# Side-chain swaps in a minibinder against photoactive yellow protein

The target is photoactive yellow protein from Bacteroidota: MAKTLNFSEQDAFRVLDDAPEVVLDQADFGIIKMTRKGEVMHYNPYESALAGIAPQDALGKNFFTQIAPCTNNFMVAARFMQEEEPVDETIPYVFTYKMTPTKVTLRLLAPRGEDHVYLLVKKE

The starting binder is: SVIEFLNELIEELEEQDPEDVLEFFKPLEKYLEEVDENGDEVNKEIKKVIKKARKILKRAEKDEGFTQEDIKQALLNFLNEEAVIFANQ

Structure prediction before any mutation:
């Protein structure tokens, strides 16, 4: 059984939703599952290592205001909060965790009609 | 206020071409160093944010993989982070 998730998967939202948490936790990129307003539902070890935040400490926190305030802007947070258009966008970004600028590639997944979204993070 | 200052700074920086960001930022640092800190807590907090922003810029410039656009993005994302922290604790 294939356990490898792909950052560039065409049907990424469905693949992530269907994946057991152990598979999400083995991914070689960051996976944050959250509500549209940023309440964290899952936070995998890759993202944990990148941010320096334990997965259990991230759960239930707001991603945009408590975990990664550098994303609380029109490029990331606003894209998730609007519901007019489905979002599957891949953009370059710079995180500022721990006062350390880090180049990443973000993939924003917010299909229409879903009650949760994903942010995927791949370190350059 | 700190939030008003940061939001205005973010807006002004967004208008700058990436190659001009450092030259835009330098006079602000110098001005803030000359402002009297006594009794004005807002100016003290602004100075702290600007000092941190300088550290972010230095780290971004040190990384050979960062373009001028990346450095501008790092600065803007850091300033936005500070504005969020002041607004939401």
């Amino acid at each position: 059984m294939a356990k490898t998730l792909n950052f560039s998967e065409q049907d990424a939202f469905r693949v992530l939703d269907d994946a057991p948490e152990v598979v999400l936790d083995q991914a070689d990129f960051g996976i944050i599952k959250m509500t549209r307003k940023g309440e964290v539902m899952h936070y995998n070890p890759y993202e944990s290592a990148l941010a320096g935040i334990a997965p259990q400490d991230a759960l239930g926190k707001n991603f945009f205001t408590q975990i990664a305030p550098c994303t609380n802007n029109f490029m990331v947070a606003a894209r998730f909060m609007q519901e007019e258009e489905p979002v599957d966008e891949t953009i370059p970004y710079v995180f500022t965790y721990k006062m350390t600028p880090t180049k990443v590639t973000l993939r924003l997944l917010a299909p229409r009609g879903e009650d949760h979204v994903y942010l995927l993070v791949k370190k350059e | 206020s700190v939030i008003e200052f940061l939001n205005e700074l973010i807006e002004e920086l967004e208008e700058q071409d990436p190659e001009d960001v450092l030259e835009f930022f330098k006079p602000l640092e110098k001005y803030l160093e000359e402002v009297d800190e006594n009794g004005d807590e807002v100016n003290k907090e602004i100075k702290k944010v600007i000092k941190k922003a300088r550290k972010i810029l230095k780290r971004a410039e040190k990384d050979e993989g960062f373009t001028q656009e990346d450095i501008k993005q790092a600065l803007l994302n850091f300033l936005n982070e500070e504005a969020v922290i002041f607004a939401n604790q």

Every structure and binding outcome described here is computed rather than measured.

## F66L

The F66L variant has lower predicted affinity than the parent sequence, meaning the best design so far. Leucine replaces an aromatic ring in a binder loop, but neither sequence is placed reliably on the target, so contacts cannot explain the loss. Phe66 stays.

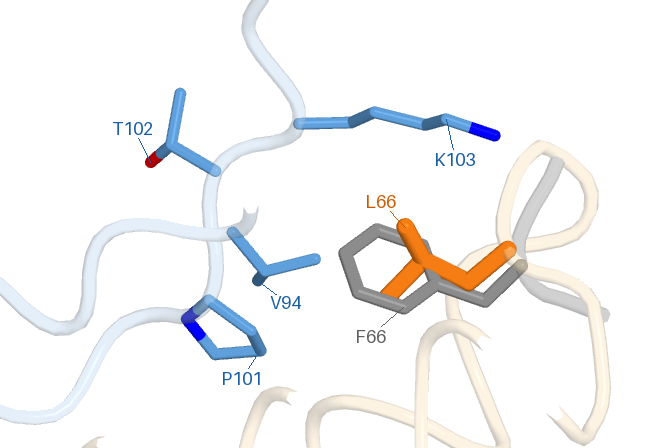
F66L near target Val94, Pro101, Thr102 and Lys103, with the old side chain gray, the new one orange and target residues blue. Dashes in these pictures mark polar contacts in a single prediction; the text goes by what most predictions agree on, which may be fewer bonds.

## A74I and F78L

Introducing A74I and F78L into the binder decreases its predicted affinity. Helix 4 gains bulk at one position and loses a ring at another. The binding mode remains uncertain, and neither swap can be blamed individually. Both are dropped.

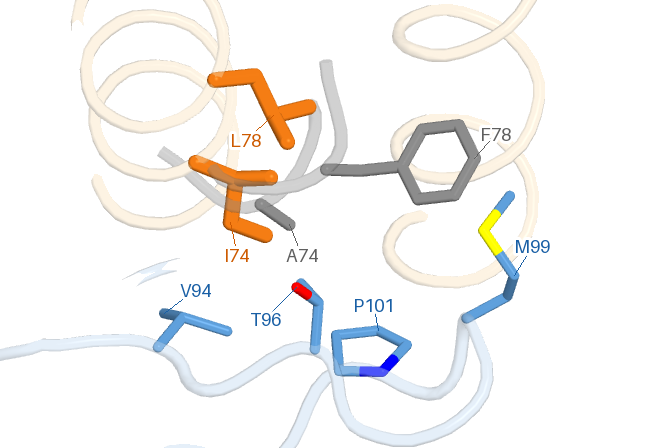
A74I and F78L with target Val94, Thr96, Met99 and Pro101.

## R59Y

Were the binder to take on R59Y, the expected result would be weaker binding. A flexible, positive side chain on helix 3 becomes a neutral aromatic one, with no dependable complex to show why this matters. Arg59 stays.

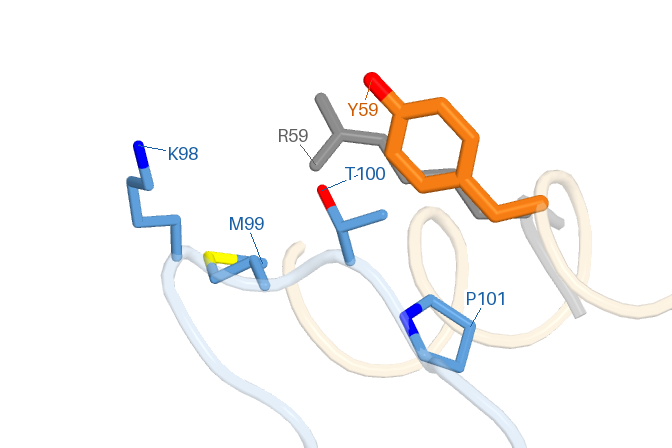
R59Y beside target Lys98, Met99, Thr100 and Pro101.

## F66M

Of the parent sequence and the F66M variant, the better predicted binder is the parent, which is retained. Methionine, like leucine, keeps the loop position hydrophobic without a ring. This hints that the ring matters, although the docking is too uncertain to say how.

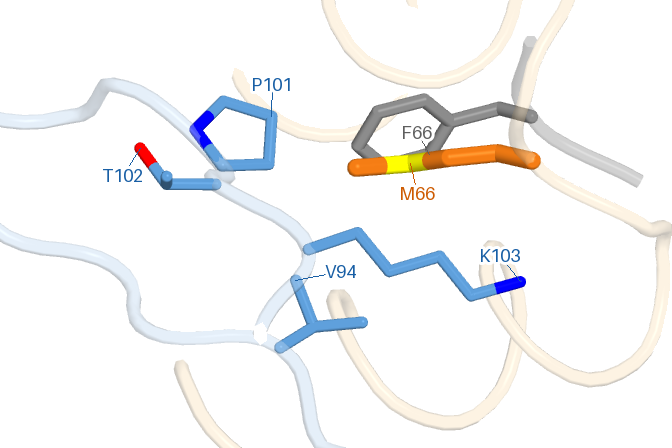
F66M with target Val94, Pro101, Thr102 and Lys103.

## I10L

The swap I10L tightens the binder's predicted hold on the target and is carried forward. The complex now takes a well-defined arrangement, yet Leu10, on binder helix 1, makes no persistent target contact. The benefit is presumably indirect: leucine suits a helix better than β-branched isoleucine and may steady the fold.

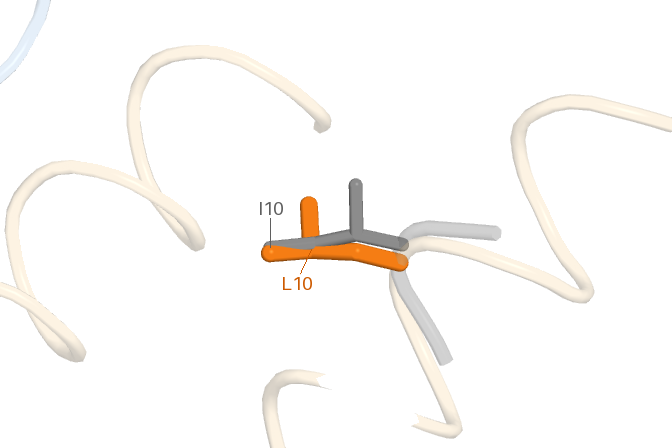
I10L, with no target residue near enough to draw.

## F78L

The F78L variant has far lower predicted affinity than the parent sequence. Binder Phe78 rests against target Met99, a favorable pairing of an aromatic ring with a sulfur-bearing side chain. With leucine the defined binding mode disappears, suggesting that hydrophobicity alone is insufficient here. Phe78 stays.

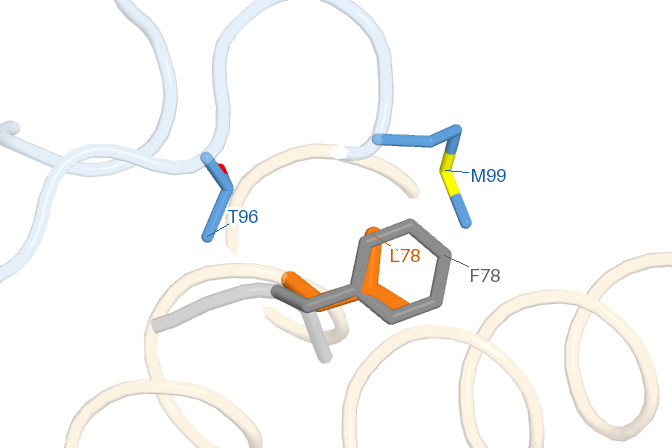
F78L beside target Thr96 and Met99.

## K52D and N77L

Introducing K52D and N77L greatly decreases predicted affinity. In the parent sequence, Lys52 lies against target Met99, while Asn77 touches target Tyr93 and hydrogen-bonds to the backbone of target Val94. Aspartate lacks lysine's long hydrocarbon stem, and leucine's side chain cannot hydrogen-bond. Either change could explain why the variant no longer docks convincingly, and both are discarded.

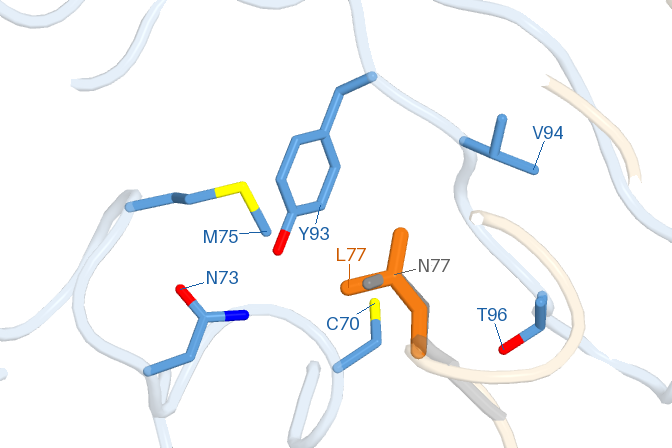
N77L among target Cys70, Asn73, Met75, Tyr93, Val94 and Thr96.

## I56V

Were the binder to take on I56V, the predicted result would be improved binding. On helix 3, Ile56 contacts target Met99, whereas Val56 meets both Met99 and Pro101, although binder Arg59 stops packing against Met99. A smaller, still nonpolar side chain may let this target loop settle more snugly. Val56 joins the parent sequence.

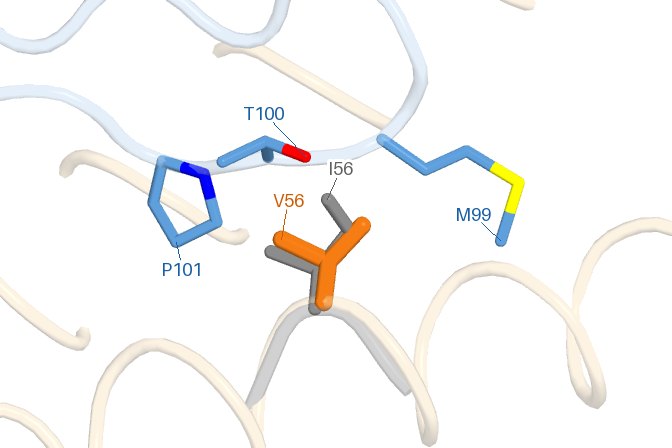
I56V beside target Met99, Thr100 and Pro101.

## E23N

Between the parent sequence and the E23N variant, neither is clearly the better predicted binder. Position 23, on binder helix 2, has no lasting target contact as glutamate or asparagine, consistent with its charge mattering little. The parent is retained.

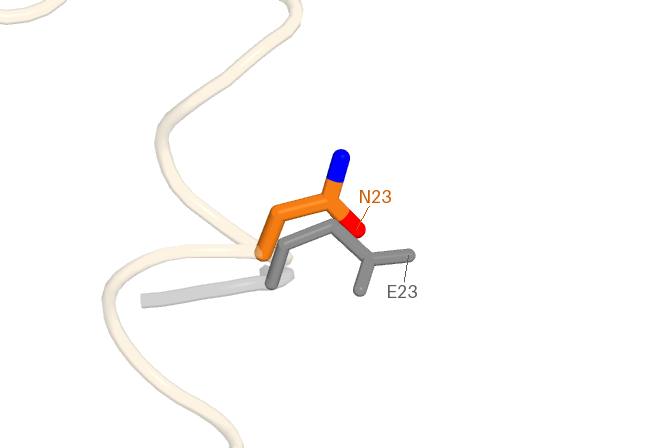
E23N, with no target residue within drawing range.

## N77I

The swap N77I leaves the modelled hold much looser. Isoleucine touches target Cys70, Met75, Tyr93 and Val94 but forfeits the hydrogen bond to the Val94 backbone. Binder Lys55 also loses target Met99, and binder Val84 and Asn88 lose target Thr65. Broader nonpolar contact apparently cannot replace a polar bond that may position helix 4. Asn77 stays.

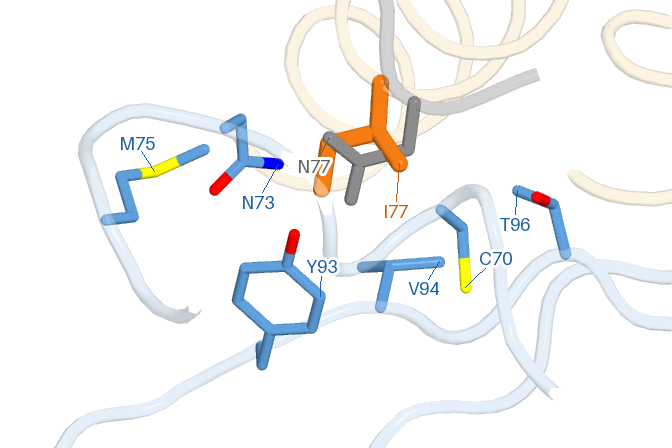
N77I among target Cys70, Asn73, Met75, Tyr93, Val94 and Thr96.

## N80K

The N80K variant falls far below the parent sequence in predicted affinity. Asn80, on binder helix 4, hydrogen-bonds to the backbone of target Pro69 and Asn72; with lysine, no reliable complex emerges. A short amide both donates and accepts hydrogen bonds, a role the long, charged lysine probably cannot fill. Asn80 stays.

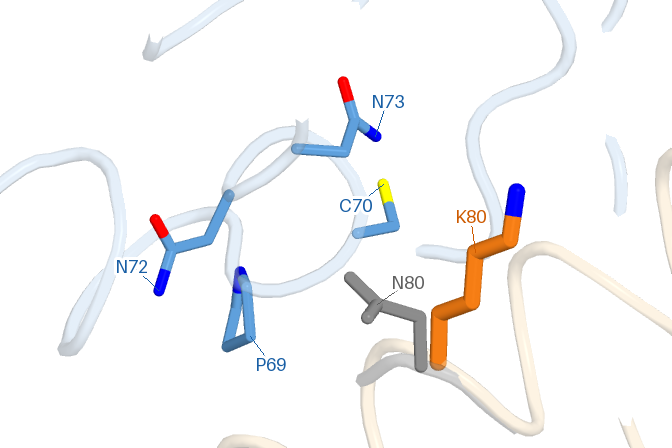
N80K near target Pro69, Cys70, Asn72 and Asn73.

## L22S and K26L

Introducing L22S and K26L increases the binder's predicted affinity. Neither helix 2 position engages the target consistently, before or after. Elsewhere, binder Ile85 gains contact with target Pro69, while binder Asn88 loses its hydrogen bond to the backbone of target Thr65. An adjustment of helix packing is plausible, but the credit cannot be divided. Both swaps are carried forward.

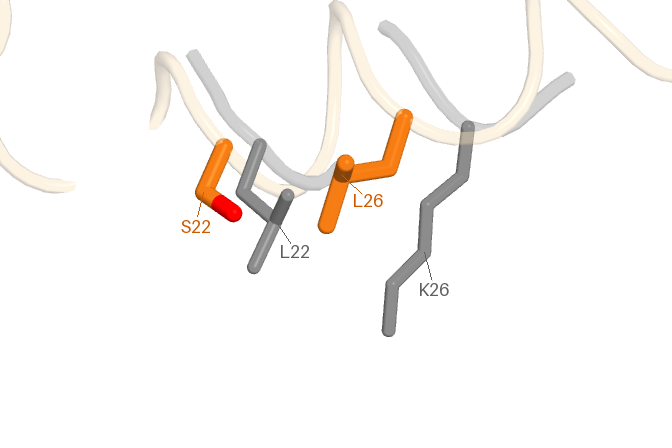
L22S and K26L, with no target residue close enough to show.

## E81D

Were the binder to take on E81D, a large loss of binding would be expected. Both acids contact target Pro69 and Cys70 from helix 4, but aspartate hydrogen-bonds to the Cys70 backbone instead of target Thr96. Binder Asn80 loses its bond to target Asn72, and binder Val84 leaves target Thr65. New hydrogen bonds from binder Arg59 to target Lys98 and Thr100 do not compensate. With charge unchanged, reach seems decisive, and Glu81 stays.

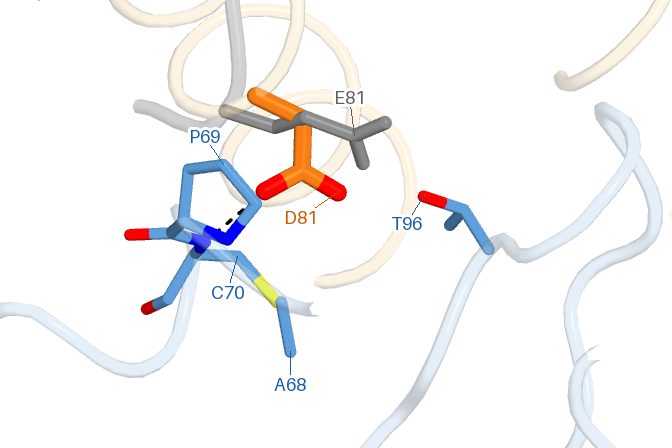
E81D with target Ala68, Pro69, Cys70 and Thr96.

## E23N and F78I

Of the parent sequence and the variant with E23N and F78I, the parent is by far the better predicted binder. Position 23 remains off the interface. Phe78 touches target Thr96 and Met99, whereas Ile78 keeps only Thr96; binder Arg59 gains hydrogen bonds to target Lys98 and Thr100. Since E23N was neutral in an earlier parent, the missing ring is the likelier cause. Neither swap is kept.

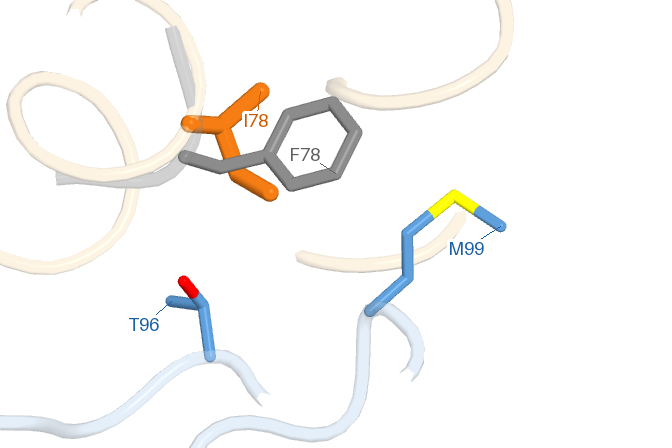
F78I beside target Thr96 and Met99.

## D17L

The swap D17L loosens the binder's computed hold. Neither residue at this loop position makes a sustained target contact, so the interface offers no explanation. Aspartate may simply suit the binder's loop better than a hydrophobic side chain does. Asp17 stays.

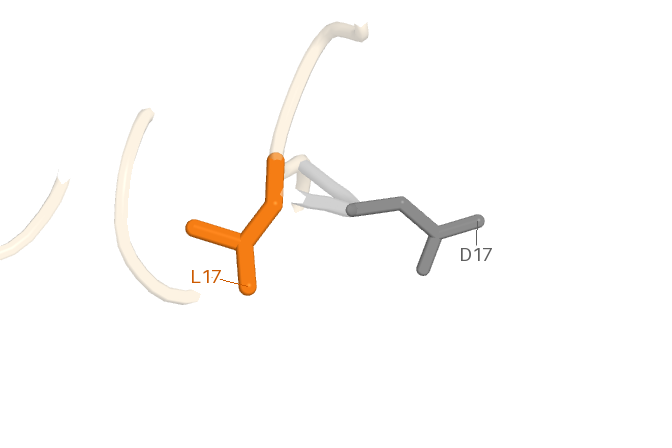
D17L, with no target residue near enough to appear.

## E23N

The E23N variant, now in a background containing Ser22 and Leu26, roughly matches the parent sequence in predicted affinity. Position 23 again forms no stable target contact, and the swap is not adopted. Its neutrality in this same parent points to F78I as the source of the loss when the two are combined.

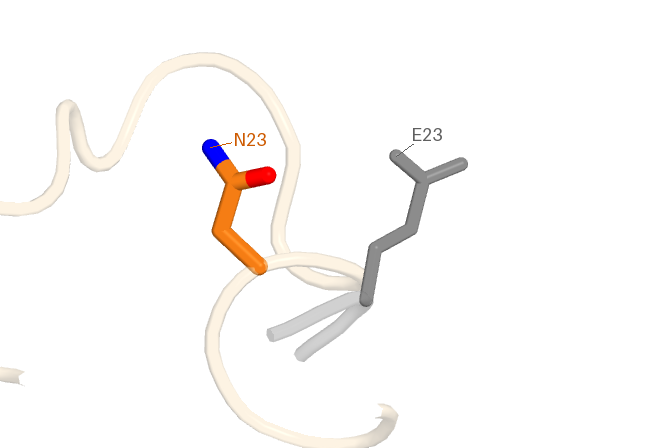
E23N, with no target residue close enough to draw.

## R59V

Introducing R59V decreases the binder's modelled affinity. Valine preserves contact with target Pro101 but loses arginine's hydrogen bond to the backbone of target Met99. Binder Asn88 regains its bond to target Thr65, while binder Ile85 leaves target Pro69. Together with the tyrosine result, this suggests a preference for a long, flexible hydrogen-bond donor. Arg59 stays.

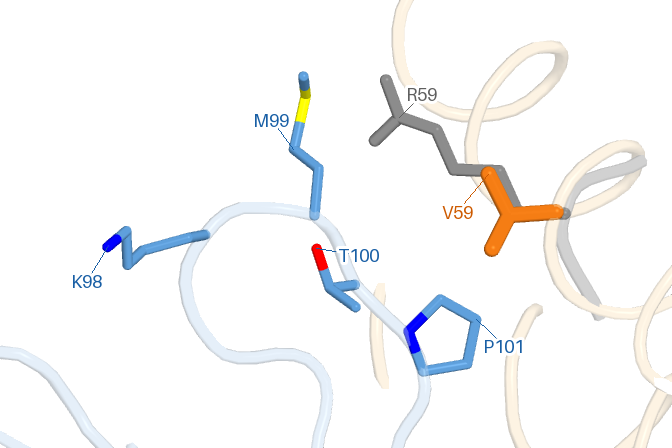
R59V beside target Lys98, Met99, Thr100 and Pro101.

## F78R

Were the binder to take on F78R, the predicted result would be much weaker binding. Arginine still touches target Thr96 and Met99 and adds a hydrogen bond to the Thr96 backbone, so the contacts alone do not explain the loss. Partly burying a charge may be costly, and arginine, like leucine and isoleucine, lacks the aromatic ring. Phe78 stays.

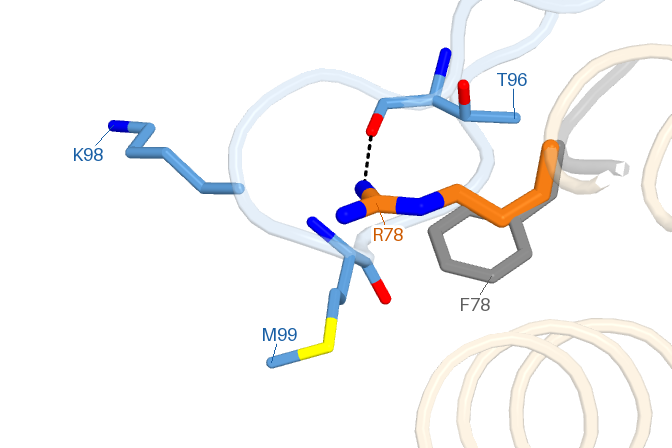
F78R with target Thr96, Lys98 and Met99.

## V56E

Of the parent sequence and the V56E variant, the parent is predicted to bind far better. Glutamate keeps target Pro101 but loses Met99. Binder Lys55 also loses Met99, and binder Arg59 releases both residues. Binder Val49, Leu57 and Asn77 gain contacts with target Met99, Pro101 and Cys70, respectively. A charge against this nonpolar patch probably shifts helix 3 into a poorer position. Val56 stays.

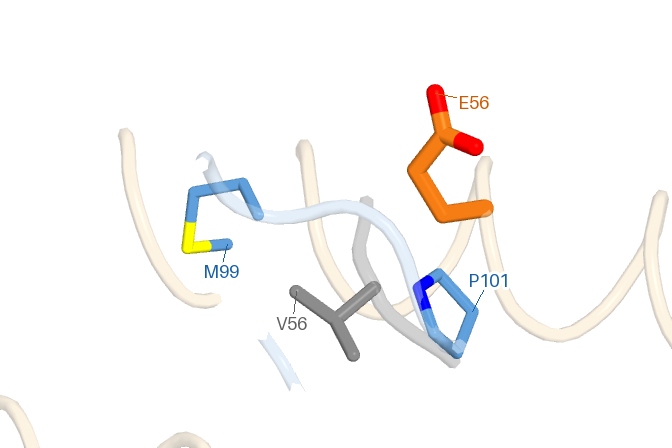
V56E beside target Met99 and Pro101.

## The resulting design

The best design carries I10L, L22S, K26L and I56V. It has a confidently modelled interface and is predicted to bind far better than the starting binder.

Its sequence is: SVIEFLNELLEELEEQDPEDVSEFFLPLEKYLEEVDENGDEVNKEIKKVIKKARKVLKRAEKDEGFTQEDIKQALLNFLNEEAVIFANQ

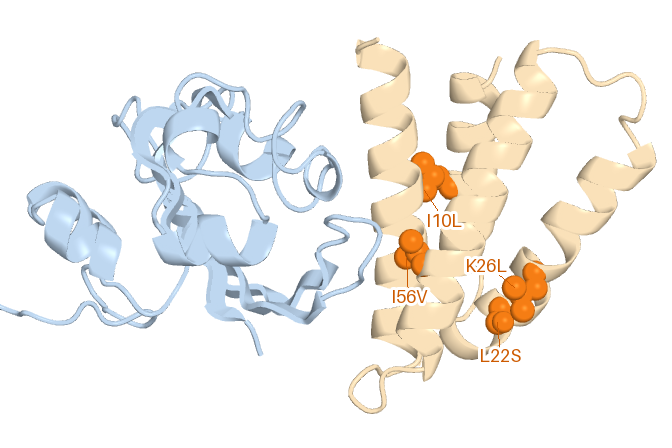
The whole final complex, with the target pale blue, the binder pale orange and side chains that differ from the start as orange spheres.

## What this target wants from a binder

The predictions favor close nonpolar packing around target Met99 and Pro101. Binder Lys52, Lys55, Val56, Arg59 and Ala60 cover this loop from helix 3, joined by Phe78 from helix 4. Position 56 does best small and hydrophobic, 78 aromatic, and 59 as a long donor that reaches the target backbone.

Along helix 4, they favor polar side chains of the right length: Asn77 for the backbone of target Val94, Asn80 for that of target Pro69 and Asn72, and Glu81 for target Thr96.

Binder Phe66 lies against target Val94 and Pro101 through Lys103, though its replacements were tried only before a binding mode emerged. Other modelled contacts are untested by swaps: binder Gly65 and Asp70 hold target Lys103 by a backbone hydrogen bond and a salt bridge, binder Gln73 bonds to the target Val94 backbone, and binder Val84, Ile85 and Asn88 cover the area around target Thr65 and Pro69.

The predictions disfavor removing the rings at binder positions 66 and 78, placing charge at 56, 78 or 80, shortening Glu81, and trading hydrogen bonds for hydrophobic bulk. Away from the interface, they favor Leu10, Asp17 and the pairing of Ser22 with Leu26, probably because these support the fold that presents the binding surface.